A leucine on a helix, with a pair of glutamates close beside it, marks this site on the target, an ABM domain-containing protein from Actinomycetes. The binder is a nanobody, a single antibody domain whose framework carries the loops CDR1, CDR2 and CDR3.

Target sequence: MSVYTLGIWLVKPGRENDFVQLWRDMARKSQEDFPGAKAVLMHDRDVPNRFISTGPWESLEQVELWRASSAFTQGYDAMRELLEHFEPHTLDEAVTIG

Starting nanobody: EVQLVESGGGLVQPGRSLTLSCAASGFTVSKYLMGWYRQAPGKQRELVAAIRSSGTNYADSVKGRFTISRDNAKNSIYLQMNSLRPEDTALYYCAKFDRLRYPPPGGFFRPYWGQGTQVTVSS

Every structure here, and every judgment that a swap helps, hurts or preserves binding, is computed rather than measured. Residues are numbered sequentially along each chain, not by an antibody scheme. All swaps are in the binder, and each candidate is made from and compared with the template, the best design so far.

In the starting model, binder L33 rests against target E64 and L65, while binder R52 forms salt bridges with target E61 and E64. Binder N57 hydrogen-bonds to target D33, and framework residues D60 and K63 pair with target K29 and D33, respectively. CDR3 stretches from target E64 and A68 across to Y76 and P88.

The first candidate swaps L to V at position 33, N to L at position 57, L to I at position 100 and G to W at position 106. Introduced into this binder, the set is a large predicted setback for binding. In the template, binder L33 and L100 both lean on target E64, N57 bonds to target D33, and G106 grazes target Y76. Leucine cannot make asparagine's side-chain hydrogen bond, and tryptophan needs far more room than glycine. The candidate has no reliable placement on the target, however, and no single swap can be blamed.

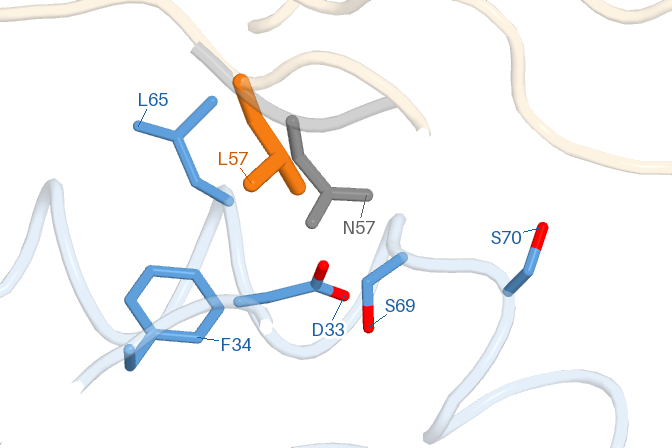
N to L at position 57 near target D33, L65 and S69, with the old side chain gray, the new one orange and target residues blue. In every panel, a dashed line is a polar contact in that particular model; the text goes by what most predictions agree on, which may be fewer bonds.

For P to E at position 103, the predicted direction of binding is steeply downward. Binder P103, in CDR3, lies against target P88, a nonpolar meeting of rings. Glutamate adds a charge and releases proline's restraint on the backbone. Either might unsettle the loop, though the modelled complex is too uncertain to show how.

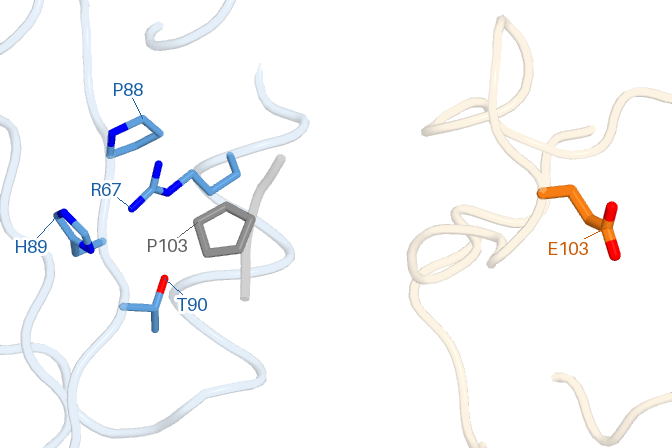
P to E at position 103, laid onto the template's pose, with target R67, P88, H89 and T90.

Probably, by the prediction, A to T at position 50 leaves the binder holding the target far less tightly. Binder A50, in CDR2, just reaches target L65. No trustworthy pose emerges for the candidate, but one inference is that a hydroxyl group, or a branch so near the backbone, sits badly beside that leucine.

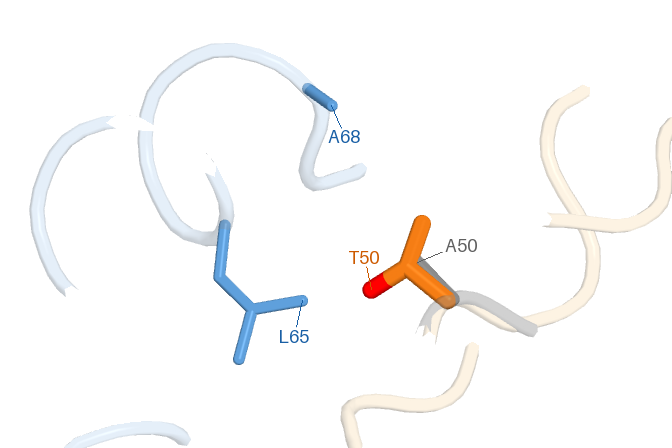
A to T at position 50, laid onto the template's pose, with target L65 and A68.

Computed against the template, N to Y at position 57 comes out negative for binding. The tyrosine in CDR2 lies against target D33 and S69 and hydrogen-bonds to target S70, but gives up asparagine's bond to D33 and its contact with target L65. The whole binder shifts, and its S54 lets go of target E61. The ring seems to fit only at the price of a less favorable seating.

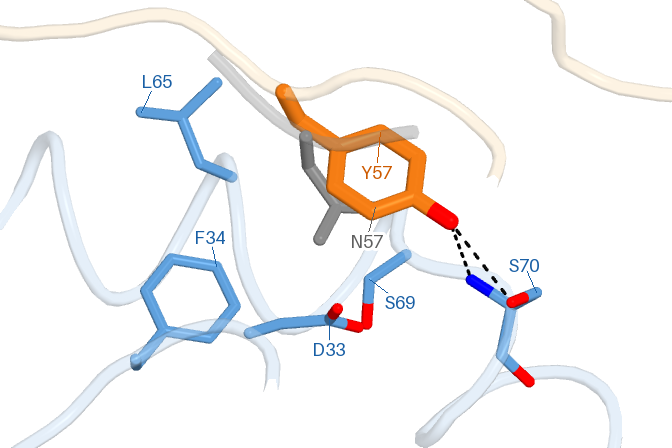
N to Y at position 57, with target D33, L65, S69 and S70.

With S to K at position 53, this binder is predicted to grip the target worse. The CDR2 serine hardly meets target E61, whereas lysine lies along it and forms a salt bridge. Elsewhere, binder N57 loses touch with target S69. These contacts do not readily explain the decline, but an exposed salt bridge often fails to repay the cost of shedding water and pinning down a flexible side chain.

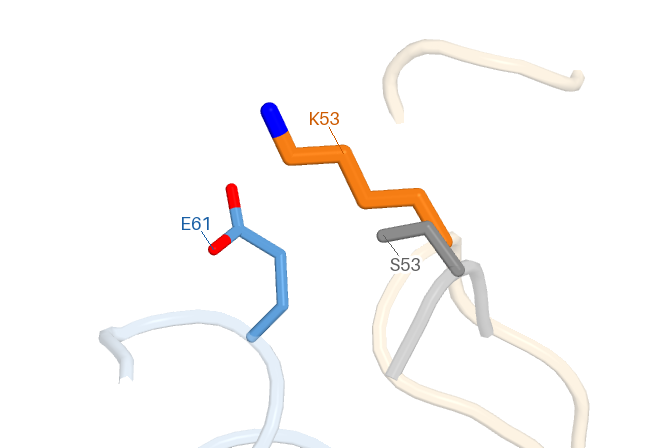
S to K at position 53, with target E61.

Introduced into this binder, G to L at position 55 is a predicted improvement for binding. Glycine at this CDR2 position only brushes target L65, while leucine settles against target E61 and Q62. Even polar residues have carbon stems for a nonpolar group to cover, and that packing apparently outweighs binder S54's lost contacts with the same residues, including a hydrogen bond. This candidate becomes the template.

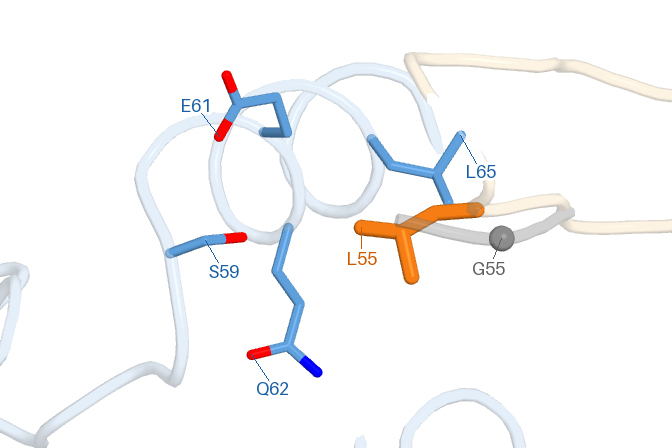
G to L at position 55, with target S59, E61, Q62 and L65.

The next candidate combines L to Y at position 33, A to W at position 50, R to K at position 52 and Y to I at position 102. Predicted binding heads sharply downward. Binder L33 and A50 both face target L65, so large rings at both places could crowd the helix. The swaps also alter binder R52, paired with the target glutamates, and Y102, which rests on target P88. Without a dependable pose, the cause stays open.

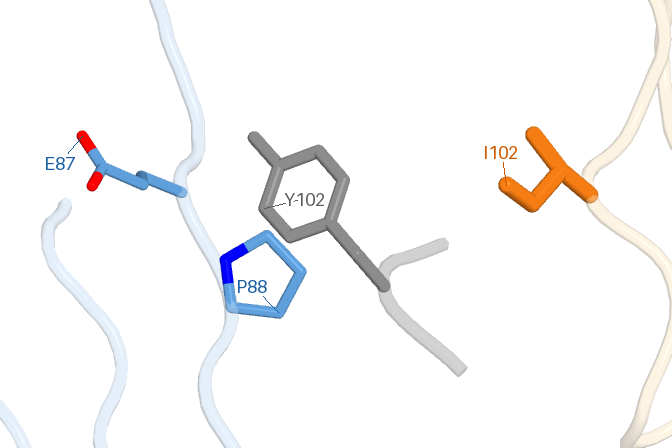
Y to I at position 102, laid onto the template's pose, with target E87 and P88.

The swap of F to L at position 97 is expected to leave the binder holding the target more tightly. Phenylalanine at this CDR3 position presses on target A68, which leucine scarcely reaches. The gains appear along the loop, where binder R99 meets target E64, P105 meets target F86 and F108 meets target R67. A smaller side chain may let the rest of CDR3 settle better. L97 joins L55 in the template.

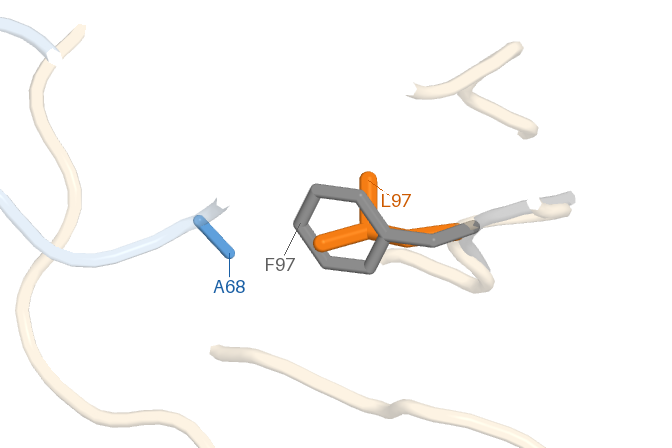
F to L at position 97, with target A68.

Computed against that template, a candidate with R to S at position 52, T to H at position 56, R to N at position 99 and F to V at position 108 is strongly negative for binding. Binder S52 hydrogen-bonds to target E61 but lacks arginine's salt bridges. None of the other new side chains holds a steady contact, so R99's packing on target E64 disappears, as does F108's on target R67, F72 and P88. The binder shifts, breaking its N57 bond to target D33 and its D60 bridge to target K29. The damage cannot be assigned to one swap.

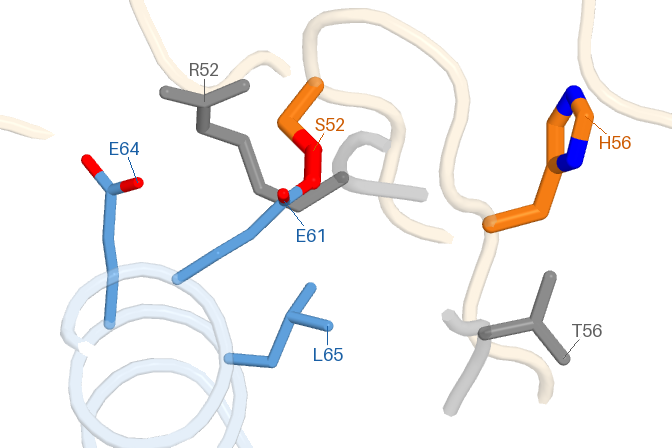
R to S at position 52 and T to H at position 56, with target E61, E64 and L65.

With A to S at position 50, I to R at position 51, R to D at position 52 and F to Y at position 109, the binder's predicted grip is far worse. No convincing pose is found, so only the old contacts offer clues. Binder A50 and I51 skim target L65, and both become polar. Aspartate puts a negative charge where R52 faces target E61 and E64, and tyrosine adds a hydroxyl to a ring seated on target E64, R67 and A68. Charge repulsion is a plausible contributor, though it is not isolated.

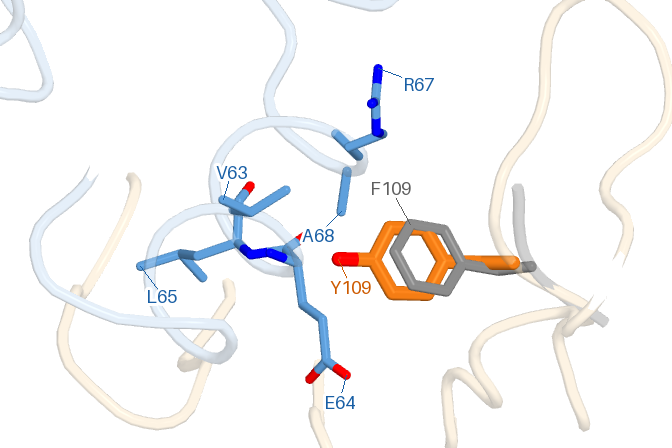
F to Y at position 109, laid onto the template's pose, with target E64, R67 and A68.

Introduced together, R to H at position 52, L to H at position 55, A to K at position 59 and G to H at position 106 are a predicted setback for binding. Binder H52 stays against target E61 and E64, with a hydrogen bond to E64 in place of the salt bridges. H55 keeps leucine's contact with target Q62 but not E61, and K59 and H106 find no lasting partner. Binder L47 and P105 also lose their packing, and new contacts from binder S53 and P104 do not seem to compensate.

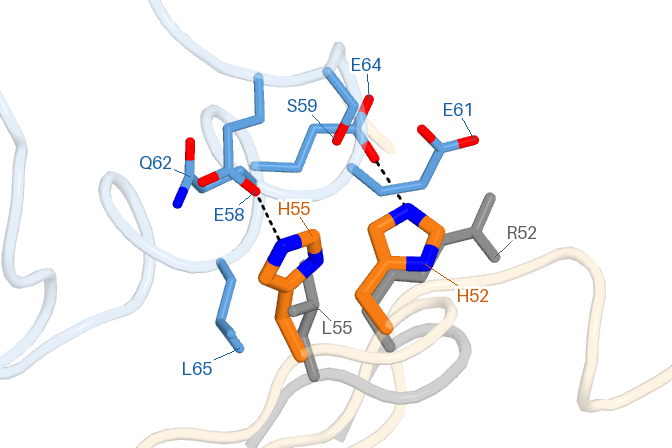
L to H at position 55 and R to H at position 52, with target E61, Q62, E64 and L65.

For P to G at position 105, predicted binding moves in neither direction. Proline's packing against target F86 gives way to a hydrogen bond from the binder's backbone to target Y76. The exchange looks roughly even, and the template stays as it is.

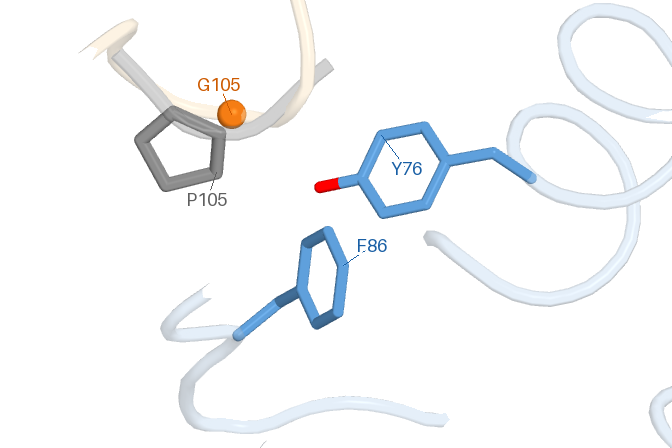
P to G at position 105, with target Y76 and F86.

Probably, as modelled, R to Y at position 52 leaves the binder holding the target about as tightly. Tyrosine lies against target E61 and E64 without arginine's salt bridges. This suggests that covering the glutamates with a large side chain can be worth about as much as matching their charge. The template keeps R52.

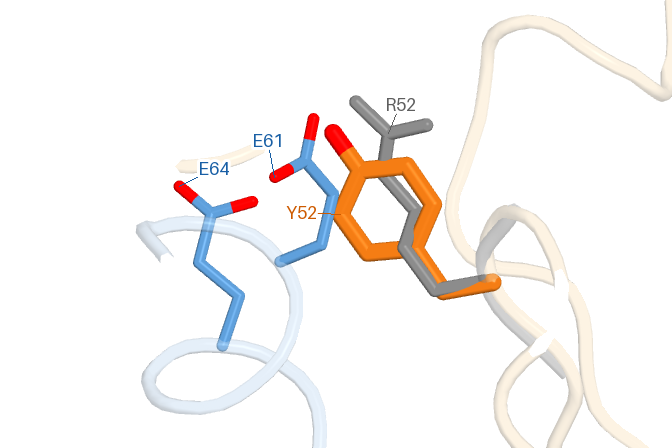
R to Y at position 52, with target E61 and E64.

Another candidate carries A to L at position 50, R to K at position 101, P to G at position 105 and G to D at position 107. Computed against the template, the outcome is positive for binding. Binder L50 covers target L65 and A68, where alanine made only a glancing contact with L65. D107 forms a salt bridge with target R80 where glycine had no partner, and the backbone of binder G106 bonds to target Y76. Position 101 has no stable contact before or after, G105 only skims the surface, and binder L33 and R99 lose some packing. L50 and D107 are plausible contributors, but neither is tested alone. All four swaps pass into the template.

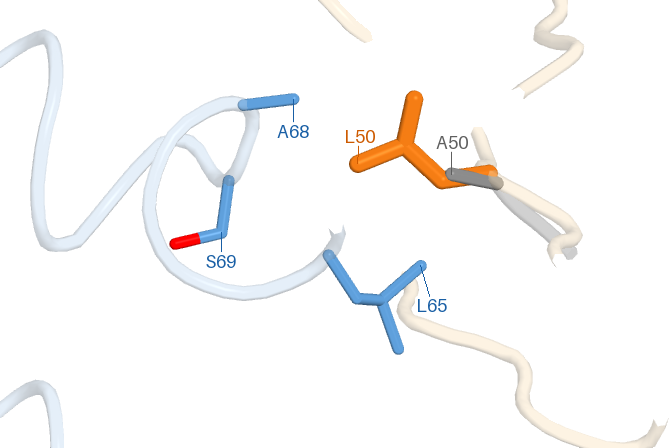
A to L at position 50, with target L65, A68 and S69.

With L to S at position 55, N to I at position 57, L to F at position 97 and F to M at position 108, this binder is expected to grip the target far worse. Binder S55 loses leucine's hold on target E61 and Q62, and M108 fails to take over the ring's place on target R67, F72 and P88. I57 touches target D33, F34, L65 and S69 but cannot keep the hydrogen bond, while F97 returns to target A68. Added packing in some places apparently does not replace what is lost in others.

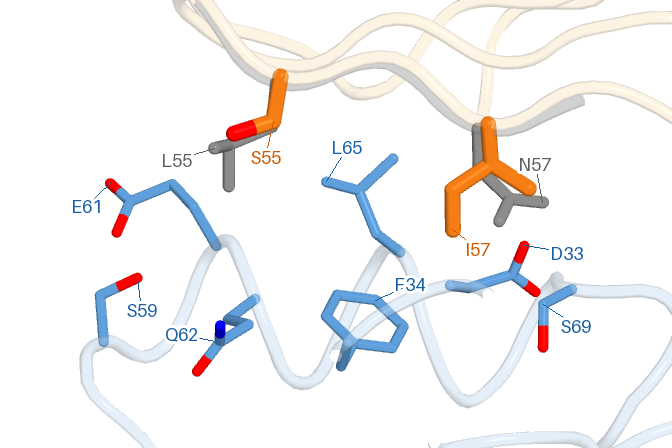
N to I at position 57 and L to S at position 55, with target D33, F34, E61, Q62 and L65.

Introduced as a group, L to I at position 33, I to V at position 51, N to D at position 57 and G to D at position 106 are a large predicted setback. Binder I33 gains packing on target E64 and L65, while V51 falls out of contact. D57 bonds to the backbone of target S70 but sets a negative charge beside target D33, formerly its hydrogen-bond partner. D106 takes over target R80 from binder D107 and sits close to target D77. These like-charge encounters are the likely trouble, though their effects cannot be separated.

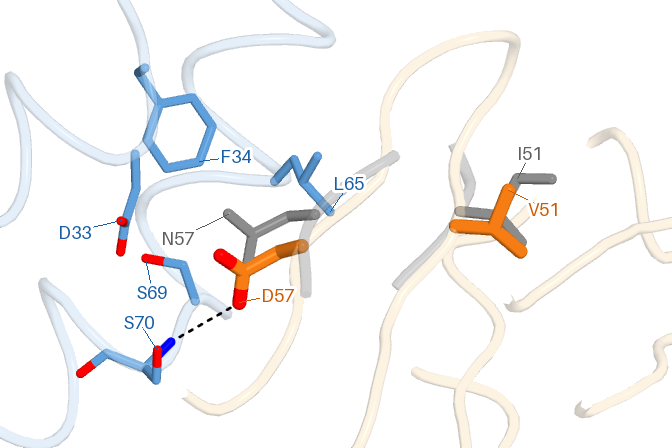
N to D at position 57 and I to V at position 51, with target D33, L65, S69 and S70.

For T to V at position 56, predicted binding stays about level. The side chains have similar shapes, and each only brushes target L65, so the threonine hydroxyl seems to matter little. Binder K63 no longer sits near the like charge of target K29, with no evident benefit. The template keeps T56.

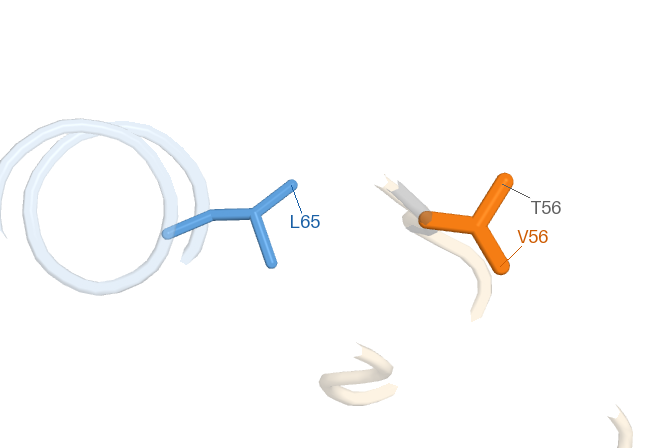
T to V at position 56, with target L65.

The best design overall is therefore the template carrying L50, L55, L97, K101, G105 and D107. It is predicted to bind far better than the starting nanobody, and its interface is modelled with confidence.

Final sequence: EVQLVESGGGLVQPGRSLTLSCAASGFTVSKYLMGWYRQAPGKQRELVALIRSSLTNYADSVKGRFTISRDNAKNSIYLQMNSLRPEDTALYYCAKLDRLKYPPGGDFFRPYWGQGTQVTVSS

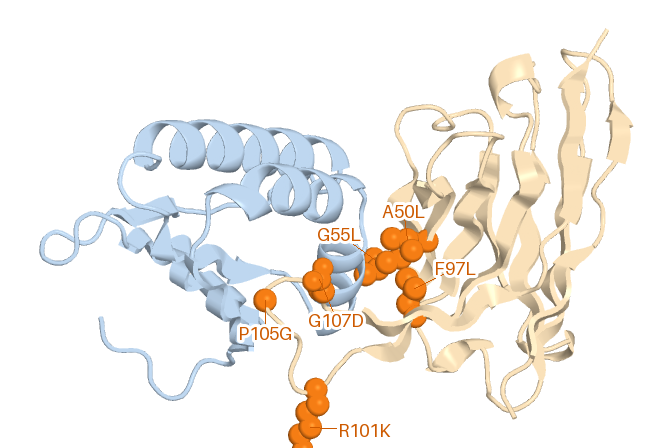
The whole final complex, with the target pale blue, the binder pale orange and the side chains that differ from the start as orange spheres.

The predictions favor a binder that covers the target surface from E61 to S69 with mostly nonpolar side chains. Leucines at binder positions 47, 50 and 55 meet target S69, the L65 and A68 patch, and the E61 and Q62 patch, respectively. Phenylalanines at binder positions 108 and 109 carry the cover across target R67 to F72 and P88, while position 97 does better with leucine than with phenylalanine. Position 52 accepts arginine or tyrosine against the target glutamates. Around this core, the favored design keeps asparagine at position 57 to bond with target D33, a backbone at 106 that reaches target Y76, and charged D60, K63 and D107 opposite target K29, D33 and R80.

The single swaps that the predictions disfavor are threonine at binder position 50, lysine at 53, tyrosine at 57 and glutamate in place of proline at 103. With less certainty, because those swaps come in groups, they also argue against acids at positions 52, 57 and 106, nonpolar replacements for N57, and losing the ring at position 108.